# Shaping a minibinder against a DUF1905 protein

The starting design was a 92-residue minibinder that met its target, a DUF1905 domain-containing protein, mainly through its third and fourth helices.

Target sequence: MEFVVKVHKLGINPCVDVPERIVNALLRDAKKQSGPVQVKGTLDGAAFETSVVKYSGGWRLYLNTQMRKDAGVDVGDTVHFTLQYDPVPRVRVPPMPETLRVALAKNKYAKERWHLQPRSRRKEILAYLNSLKTKESLERNVCKIIKMLVK

Starting binder: GEVKIDKSALEELGKNAEIPEIVKFVLSQLEEYLEENGGSSSFSLDEKNEINWKLGDQAIDYFFKGKPGAEDDSSEFIDLLQEAFYDKYENQ

Here is the predicted structure of the unmutated complex.
Amino acid sequence: MEFVVKVHKLGINPCVDVPERIVNALLRDAKKQSGPVQVKGTLDGAAFETSVVKYSGGWRLYLNTQMRKDAGVDVGDTVHFTLQYDPVPRVRVPPMPETLRVALAKNKYAKERWHLQPRSRRKEILAYLNSLKTKESLERNVCKIIKMLVK
Amino acid sequence: GEVKIDKSALEELGKNAEIPEIVKFVLSQLEEYLEENGGSSSFSLDEKNEINWKLGDQAIDYFFKGKPGAEDDSSEFIDLLQEAFYDKYENQ
């Protein structure tokens, strides 16, 4: 499916409005009545994966920093999308394990240092901790993370 | 009443909460609003989602606005909030 649209901002977020005909086809392909739809396609020829969501009274596709860099586009540009439903589940933002949350709550200096890490680095650490199979392994690795933060 | 995040609960969670924690927090604020205003059954799914994004926008202002990566983090938050909202309320 293809469409042409102008990039605008909603609050701080660069995005486009997705035409109703495209949304209806996406929902049909996803077998959903509403809610987020995972999509893939091209933005001015540059490949991307994202979601189409109903937010602030309309259906939005947000253009993150990487998407805009890859396509060479920005707010105010008129852009060309190809778009289709993507049924392949994606890796989400990993939750913080309770063991890490408690450990950071007990060590104010480590907590401050944790928040100094870039979000991308924190995501990597959280993904690793969520991959661990035993409580003992989780506890050991949380201890190592605390030691690394306070160095 | 007015659709507003509980400020003391917001401060208790703290500005450095991770995106999944912020999503859970906003949904807890939505649930409190619904309970205080006649219960969840008094609202359609669309009405609940309107309240949800009003609360979500307040969370964006507090947790992401003005920080490095705010645009990318807030759009990821919106995506996860919408997913969690529909997961919770679509079949009530």
């Amino acid at each position: 499916m293809e469409f042409v649209v102008k990039v605008h901002k909603l609050g701080i977020n660069p995005c486009v409005d997705v035409p109703e005909r495209i949304v209806n086809a996406l929902l049909r392909d996803a077998k959903k009545q509403s809610g987020p739809v995972q999509v893939k396609g091209t933005l001015d020829g540059a490949a991307f994966e994202t979601s189409v969501v109903k937010y602030s009274g309309g259906w939005r596709l947000y253009l993150n920093t990487q998407m805009r860099k890859d396509a060479g586009v920005d707010v105010g540009d008129t852009v060309h999308f190809t778009l289709q439903y993507d049924p392949v589940p994606r890796v989400r933002v990993p939750p913080m394990p309770e063991t890490l949350r408690v450990a950071l709550a007990k060590n104010k200096y480590a907590k401050e240092r944790w928040h100094l890490q870039p979000r991308s680095r924190r995501k990597e650490i959280l993904a690793y901790l969520n991959s661990l199979k035993t409580k003992e392994s989780l506890e050991r690795n949380v201890c190592k993370i605390i030691k690394m933060l306070v160095k | 009443g007015e659709v507003k995040i509980d400020k003391s609960a917001l401060e208790e969670l703290g500005k450095n909460a991770e995106i999944p924690e912020i999503v859970k927090f906003v949904l807890s604020q939505l649930e409190e609003y619904l309970e205080e205003n006649g219960g969840s059954s008094s609202f359609s799914l669309d009405e609940k989602n309107e309240i949800n994004w009003k609360l979500g926008d307040q969370a964006i202002d507090y947790f992401f606005k003005g920080k490095p990566g705010a645009e990318d983090d807030s759009s990821e938050f919106i995506d996860l909030l919408q997913e969690a909202f529909y997961d919770k309320y679509e079949n009530q």

The binder's helix 4 lay across the target's strands, touching Ser51, Val53, Tyr55 and Tyr62. Helix 3 also met target Tyr55 and the loop after it, while an early binder loop reached the target helix around His115 and Arg122.

All structures and effects here come from a structural model, so they are plausible predictions that no experiment has checked. Each design made one or two swaps in the working design, the best one found up to that point.

## The early loop and helix 4

The first design swapped binder Glu18 to Leu and Ile19 to Glu. Glu18 had formed a salt bridge with target Arg122, and Ile19 had grazed Arg119. Predicted affinity was lower. Leu18 settled against target Ile125, Lys144, Ile145 and Met148, and Glu19 hydrogen-bonded to Tyr128. The binder shifted and gave up contacts with His115, Val93 and Arg119, which may have outweighed the gains.

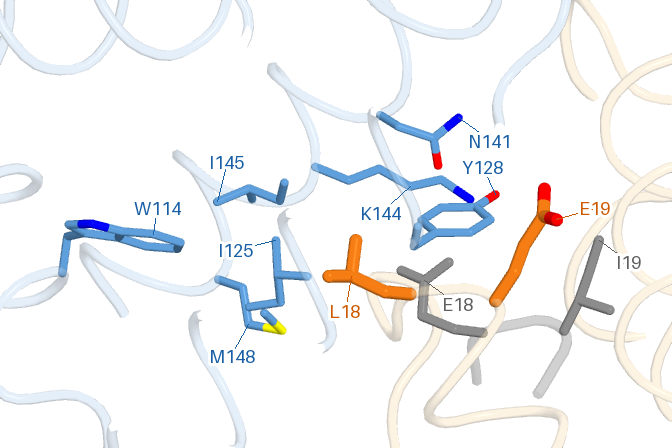
Glu18 to Leu and Ile19 to Glu, with old side chains gray, new ones orange, and target residues, including Ile125, Tyr128 and Met148, blue. Here and below, any dashes link polar atoms that lie close in one sampled model; the text goes by what most predictions agree on, which may be fewer bonds.

Next came Ala17 to Leu with Ile78 to Met. Ala17 had skimmed target Arg119, while Ile78 had rested against Tyr55 and Tyr62. This pair had much lower predicted affinity. Leu17 only brushed target His115, and Met78 kept both tyrosines and added Asn13, but binder Trp53 lost its backbone hydrogen bond to Tyr55. The longer methionine may have disturbed the fit there, though neither swap was tested alone.

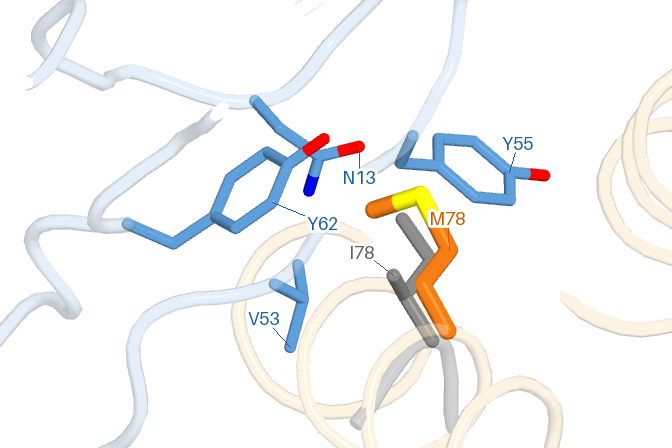
Ile78 to Met beside target Asn13, Val53, Tyr55 and Tyr62.

Glu76 to Asp shortened a binder side chain that lay against target Lys123 and paired with its charge. Predicted affinity was about the same. Aspartate kept the salt bridge, so the extra length seemed dispensable.

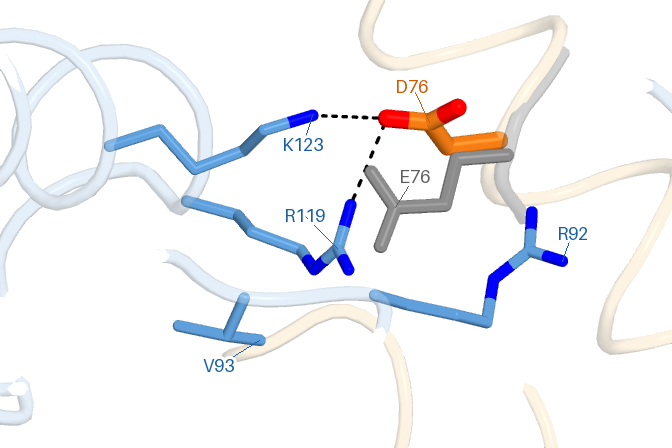
Glu76 to Asp near target Arg119 and Lys123.

Asp73 to Glu lengthened a binder residue that leaned on target Arg119. The swap left predicted affinity essentially unchanged. Glu73 hardly reached the arginine, but binder Glu76 moved its salt bridge there from Lys123, perhaps an even trade.

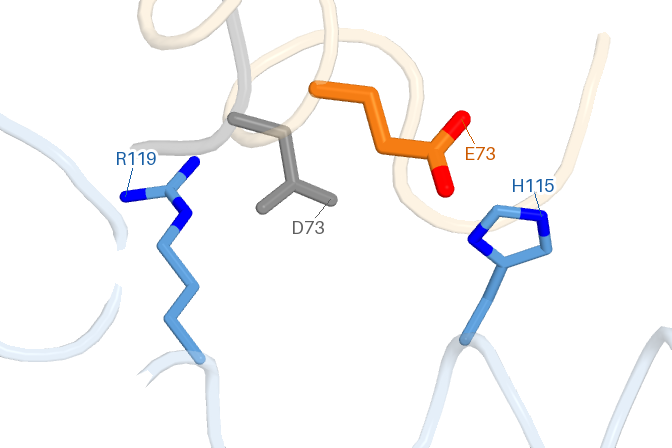
Asp73 to Glu with target His115 and Arg119.

## Helix 3 and the early loop

Another design combined Phe63 to Leu with Ala70 to Ser. The old residues had made only glancing contact with target Arg119 and Ile12, respectively. Predicted affinity held steady. Leu63 found no lasting partner and Ser70 stayed at the edge of Ile12, suggesting that both positions were peripheral.

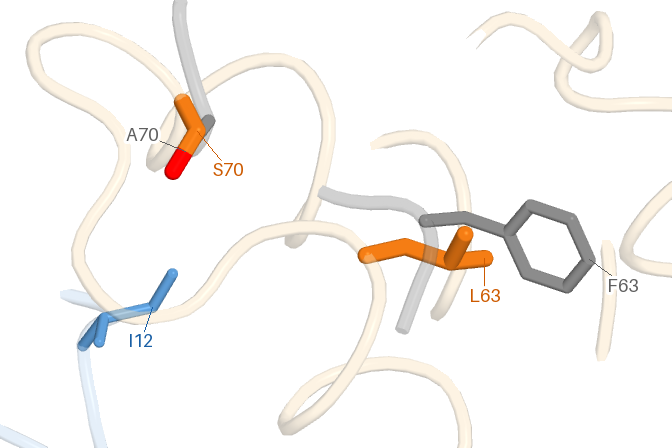
Phe63 to Leu and Ala70 to Ser with target Ile12.

Asp57 to Arg reversed the charge of a binder residue hydrogen-bonded to target Tyr55. Predicted affinity came out much lower. Arg57 still bonded to the tyrosine and lay against it, but Trp53's backbone bond to Tyr55 disappeared, as did helix 4 contacts with target Tyr62 and Asn64. The long side chain probably unsettled its neighbors.

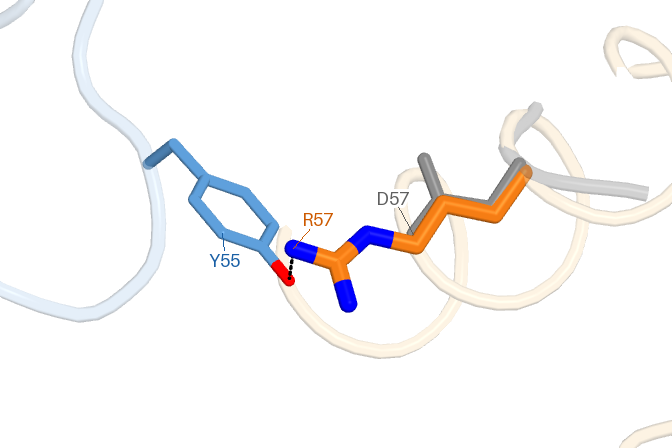
Asp57 to Arg beside target Tyr55.

Glu18 to Tyr and Asp57 to Glu together altered the binder's partners for target Arg122 and Tyr55. The result was a much lower predicted affinity. Tyr18 moved to target Ile125 and Met148. Glu57 kept a hydrogen bond to Tyr55, yet that tyrosine lost both its backbone bond from Trp53 and its contact with binder Ile78. Either swap could have contributed.

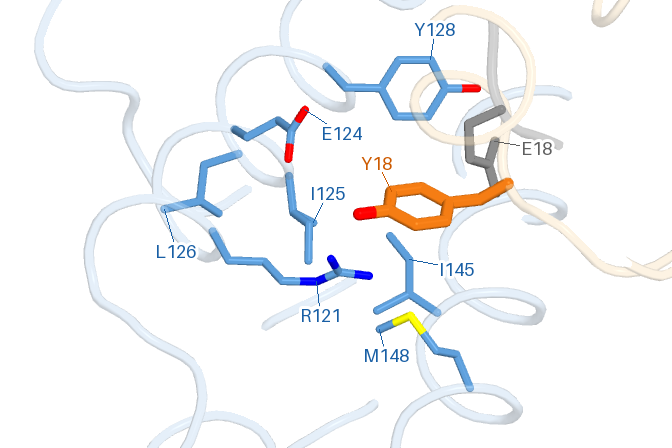
Glu18 to Tyr near target Ile125, Tyr128 and Met148.

Asn16 to His placed a ring where the binder's loop touched target His115. There was no real change in predicted affinity. His16 kept the same partner, apparently as an equivalent substitute, and the starting sequence remained the working design.

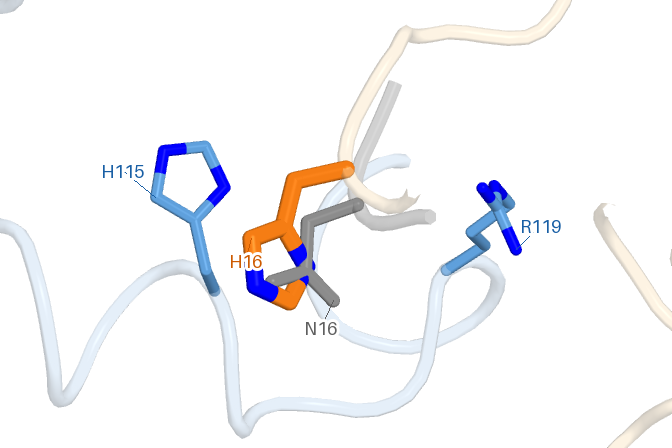
Asn16 to His with target His115 and Arg119.

## The target's strands and the flanking helix

Asp79 to Gln changed a helix 4 residue that had hydrogen-bonded to target Ser51. Predicted affinity was higher, and this became the working design. Gln79 bonded to target Thr50, Arg92 and the backbone of Ser51, and nestled against Val53 and Arg92. Glutamine is longer than aspartate and can donate hydrogen bonds as well as accept them, which likely let it link the strand to the nearby loop.

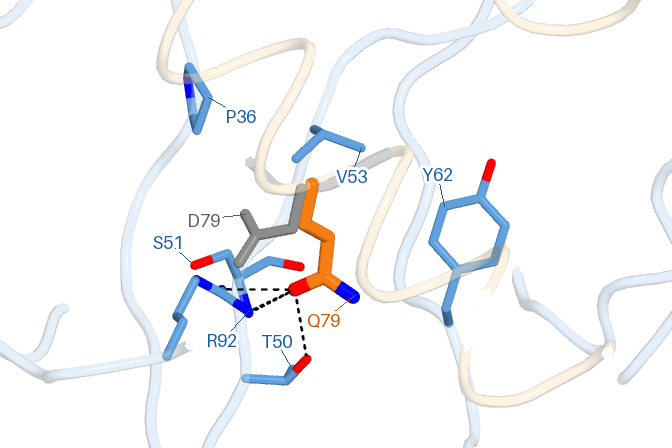
Asp79 to Gln among target Thr50, Ser51, Val53 and Arg92.

On that background, Glu18 to Tyr was tried alone, replacing the salt-bridge partner of target Arg122. It gave lower predicted affinity. Tyr18 only skirted target Glu124, Ile125 and Tyr128. The binder shifted, gaining contacts with Glu124 but losing others with His115 and Arg119, so the bulky ring may have drawn the loop out of place.

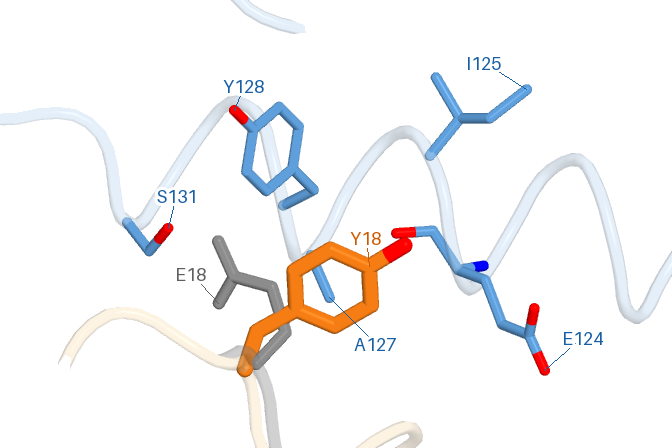
Glu18 to Tyr near target Glu124, Ile125 and Tyr128, with the old binder overlaid on the new pose.

Asp57 to Gln replaced a residue that now held target Tyr55 through both backbone and side chain. Predicted affinity was lower than for the working design. Gln57 kept the side-chain bond, but the backbone bonds from binder positions 53 and 57 were gone. Arginine, glutamate and glutamine had all coincided with loss of the Trp53 bond, suggesting that aspartate's short reach mattered.

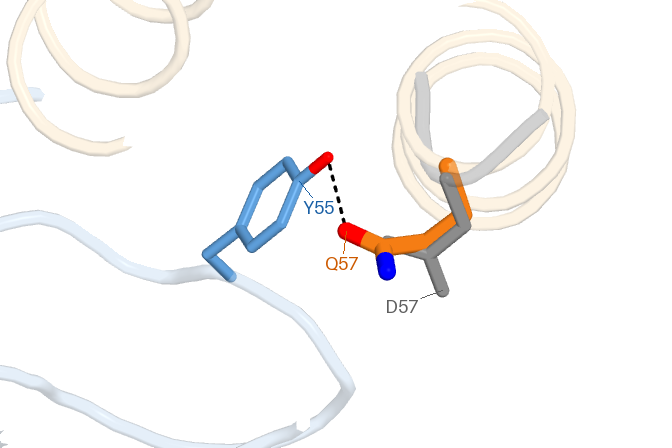
Asp57 to Gln beside target Tyr55.

The next design paired Trp53 to Val with Gly56 to Asp. Besides making its backbone bond, Trp53 had covered target Tyr55, Ser56 and Gly57, while binder Gly56 had just reached Tyr55. Predicted affinity dropped much lower. Neither new residue kept a stable contact, and the binder shifted. Losing the broad tryptophan ring is a plausible cause, though the added charge may also have hurt.

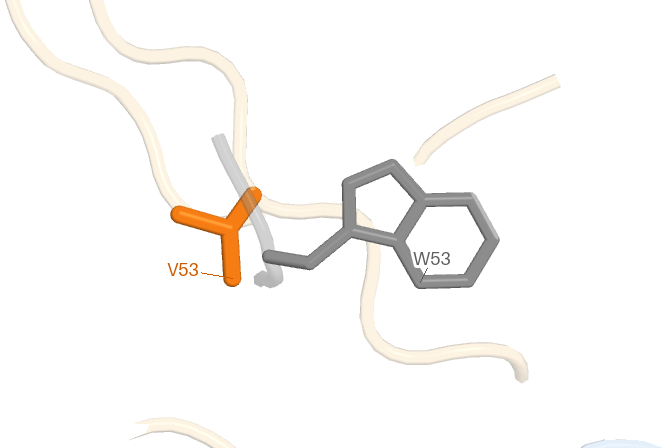
Trp53 to Val, with the old binder overlaid on the new pose and no target residue near enough to draw.

Glu18 to Gln removed the charge that paired with target Arg122 while preserving the side chain's size. Predicted affinity stayed about level. Gln18 merely grazed target His115, so the salt bridge appeared expendable. Tyrosine's penalty here more likely came from its bulk or hydrophobicity.

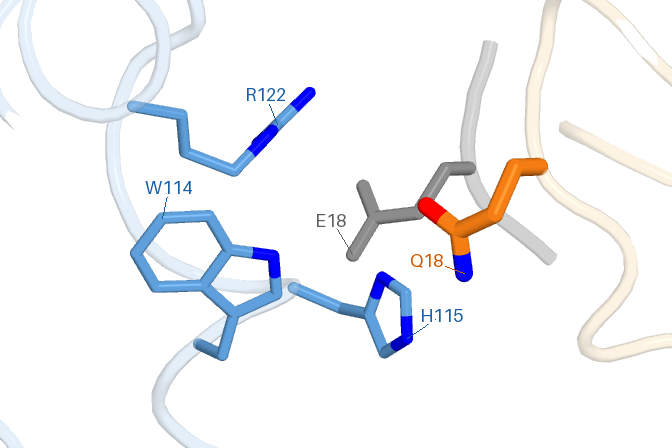
Glu18 to Gln with target Trp114, His115 and Arg122.

Trp53 to Tyr and Gly56 to Phe revisited the binder's ring over target Tyr55, Ser56 and Gly57, and the glycine at the fringe of Tyr55. Predicted affinity was lower. Tyr53 touched target Lys54, Tyr55 and Ser56 and bonded to the Lys54 backbone, while Phe56 pressed against Tyr55. However, Tyr55 lost its backbone bonds from binder positions 53 and 57 and its contacts with Ile78 and Gln82. The new rings may have crowded out those partners.

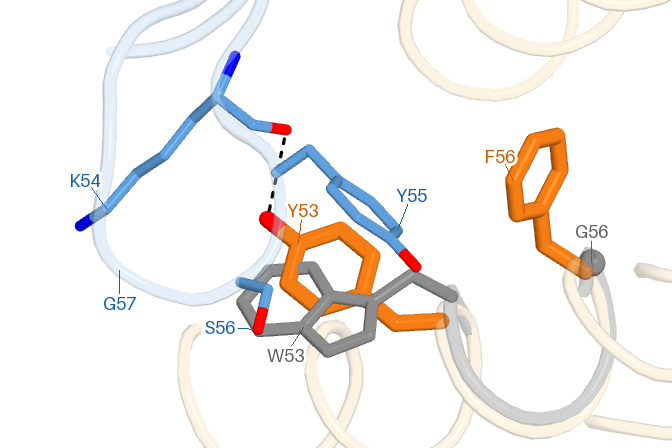
Trp53 to Tyr and Gly56 to Phe against target Lys54, Tyr55, Ser56 and Gly57.

## Helix 4 and the rim of the interface

Asp73 to Ser and Ser75 to Tyr changed binder residues that had touched target Arg119 and Tyr62, respectively. The pair gave higher predicted affinity and joined Gln79 in the working design. Ser73 had no lasting contact, while Tyr75 lay against target Tyr62 and Asn64 and hydrogen-bonded to Thr50. Binder Asp46 and Asn49 engaged target Lys54, as the early loop let go of Arg119 and Arg122. Fuller coverage of the strands by the tyrosine is an appealing explanation, but no design separated the two swaps.

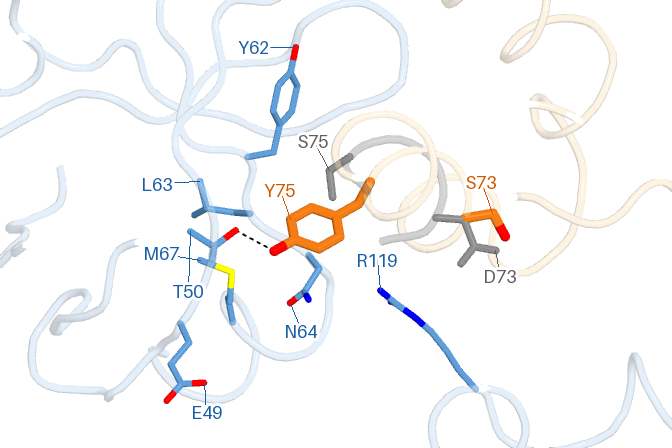
Asp73 to Ser and Ser75 to Tyr with target Thr50, Tyr62, Asn64 and Arg119.

Glu18 to Asp shortened a loop residue that by now touched target Met96 and hydrogen-bonded to Trp114. Predicted affinity scarcely moved. Asp18 held no steady partner, another sign that this position's contacts added little.

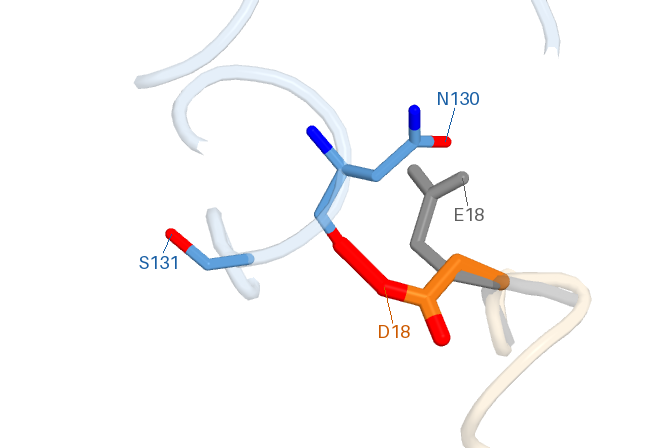
Glu18 to Asp near target Asn130 and Ser131, with the old binder overlaid on the new pose.

Leu80 to Tyr enlarged a binder residue resting on target Val93. Predicted affinity was similar, and the swap was not kept. Tyr80 reached target Arg92 as well as Val93; the contacts do not explain why that brought no gain.

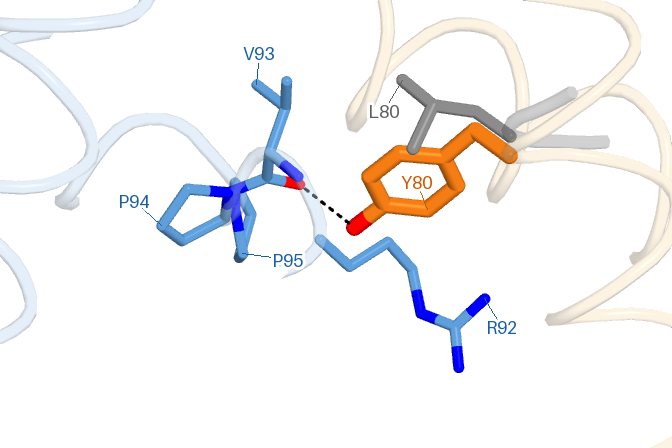
Leu80 to Tyr beside target Arg92, Val93, Pro94 and Pro95.

## The interface as a whole

The best design carried Asp73 to Ser, Ser75 to Tyr and Asp79 to Gln, and its predicted affinity was much higher than that of the start. Its interface was modelled with confidence.

Final binder: GEVKIDKSALEELGKNAEIPEIVKFVLSQLEEYLEENGGSSSFSLDEKNEINWKLGDQAIDYFFKGKPGAEDSSYEFIQLLQEAFYDKYENQ

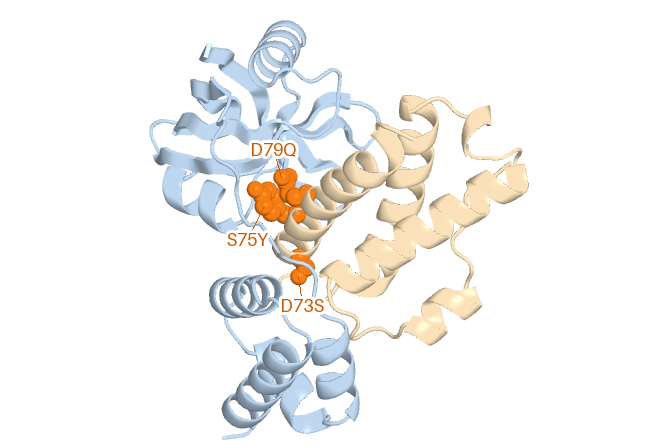
The final complex, with the target pale blue, the binder pale orange, and the side chains changed from the start as orange spheres.

The predictions favored a binder that surrounds target Tyr55, with tryptophan at binder position 53, a short aspartate at 57, and Ile78 and Gln82 alongside. Every design that lost the backbone bond from position 53 to Tyr55 had lower predicted affinity. Glycine at 56 was also the safer choice, although positions 53, 56 and 78 were only changed in paired swaps.

Along helix 4, the predictions favored side chains that reach the target's strands and hydrogen-bond there: a neutral amide at 79, and tyrosine at 75 accompanied by serine at 73. Position 76 accepted either acid, and position 80 either leucine or tyrosine. In the early loop, position 18 tolerated glutamate, glutamine or aspartate.

They argued against large hydrophobic residues at binder position 18, longer side chains at 57, and new contacts gained at the expense of the fit around target Tyr55.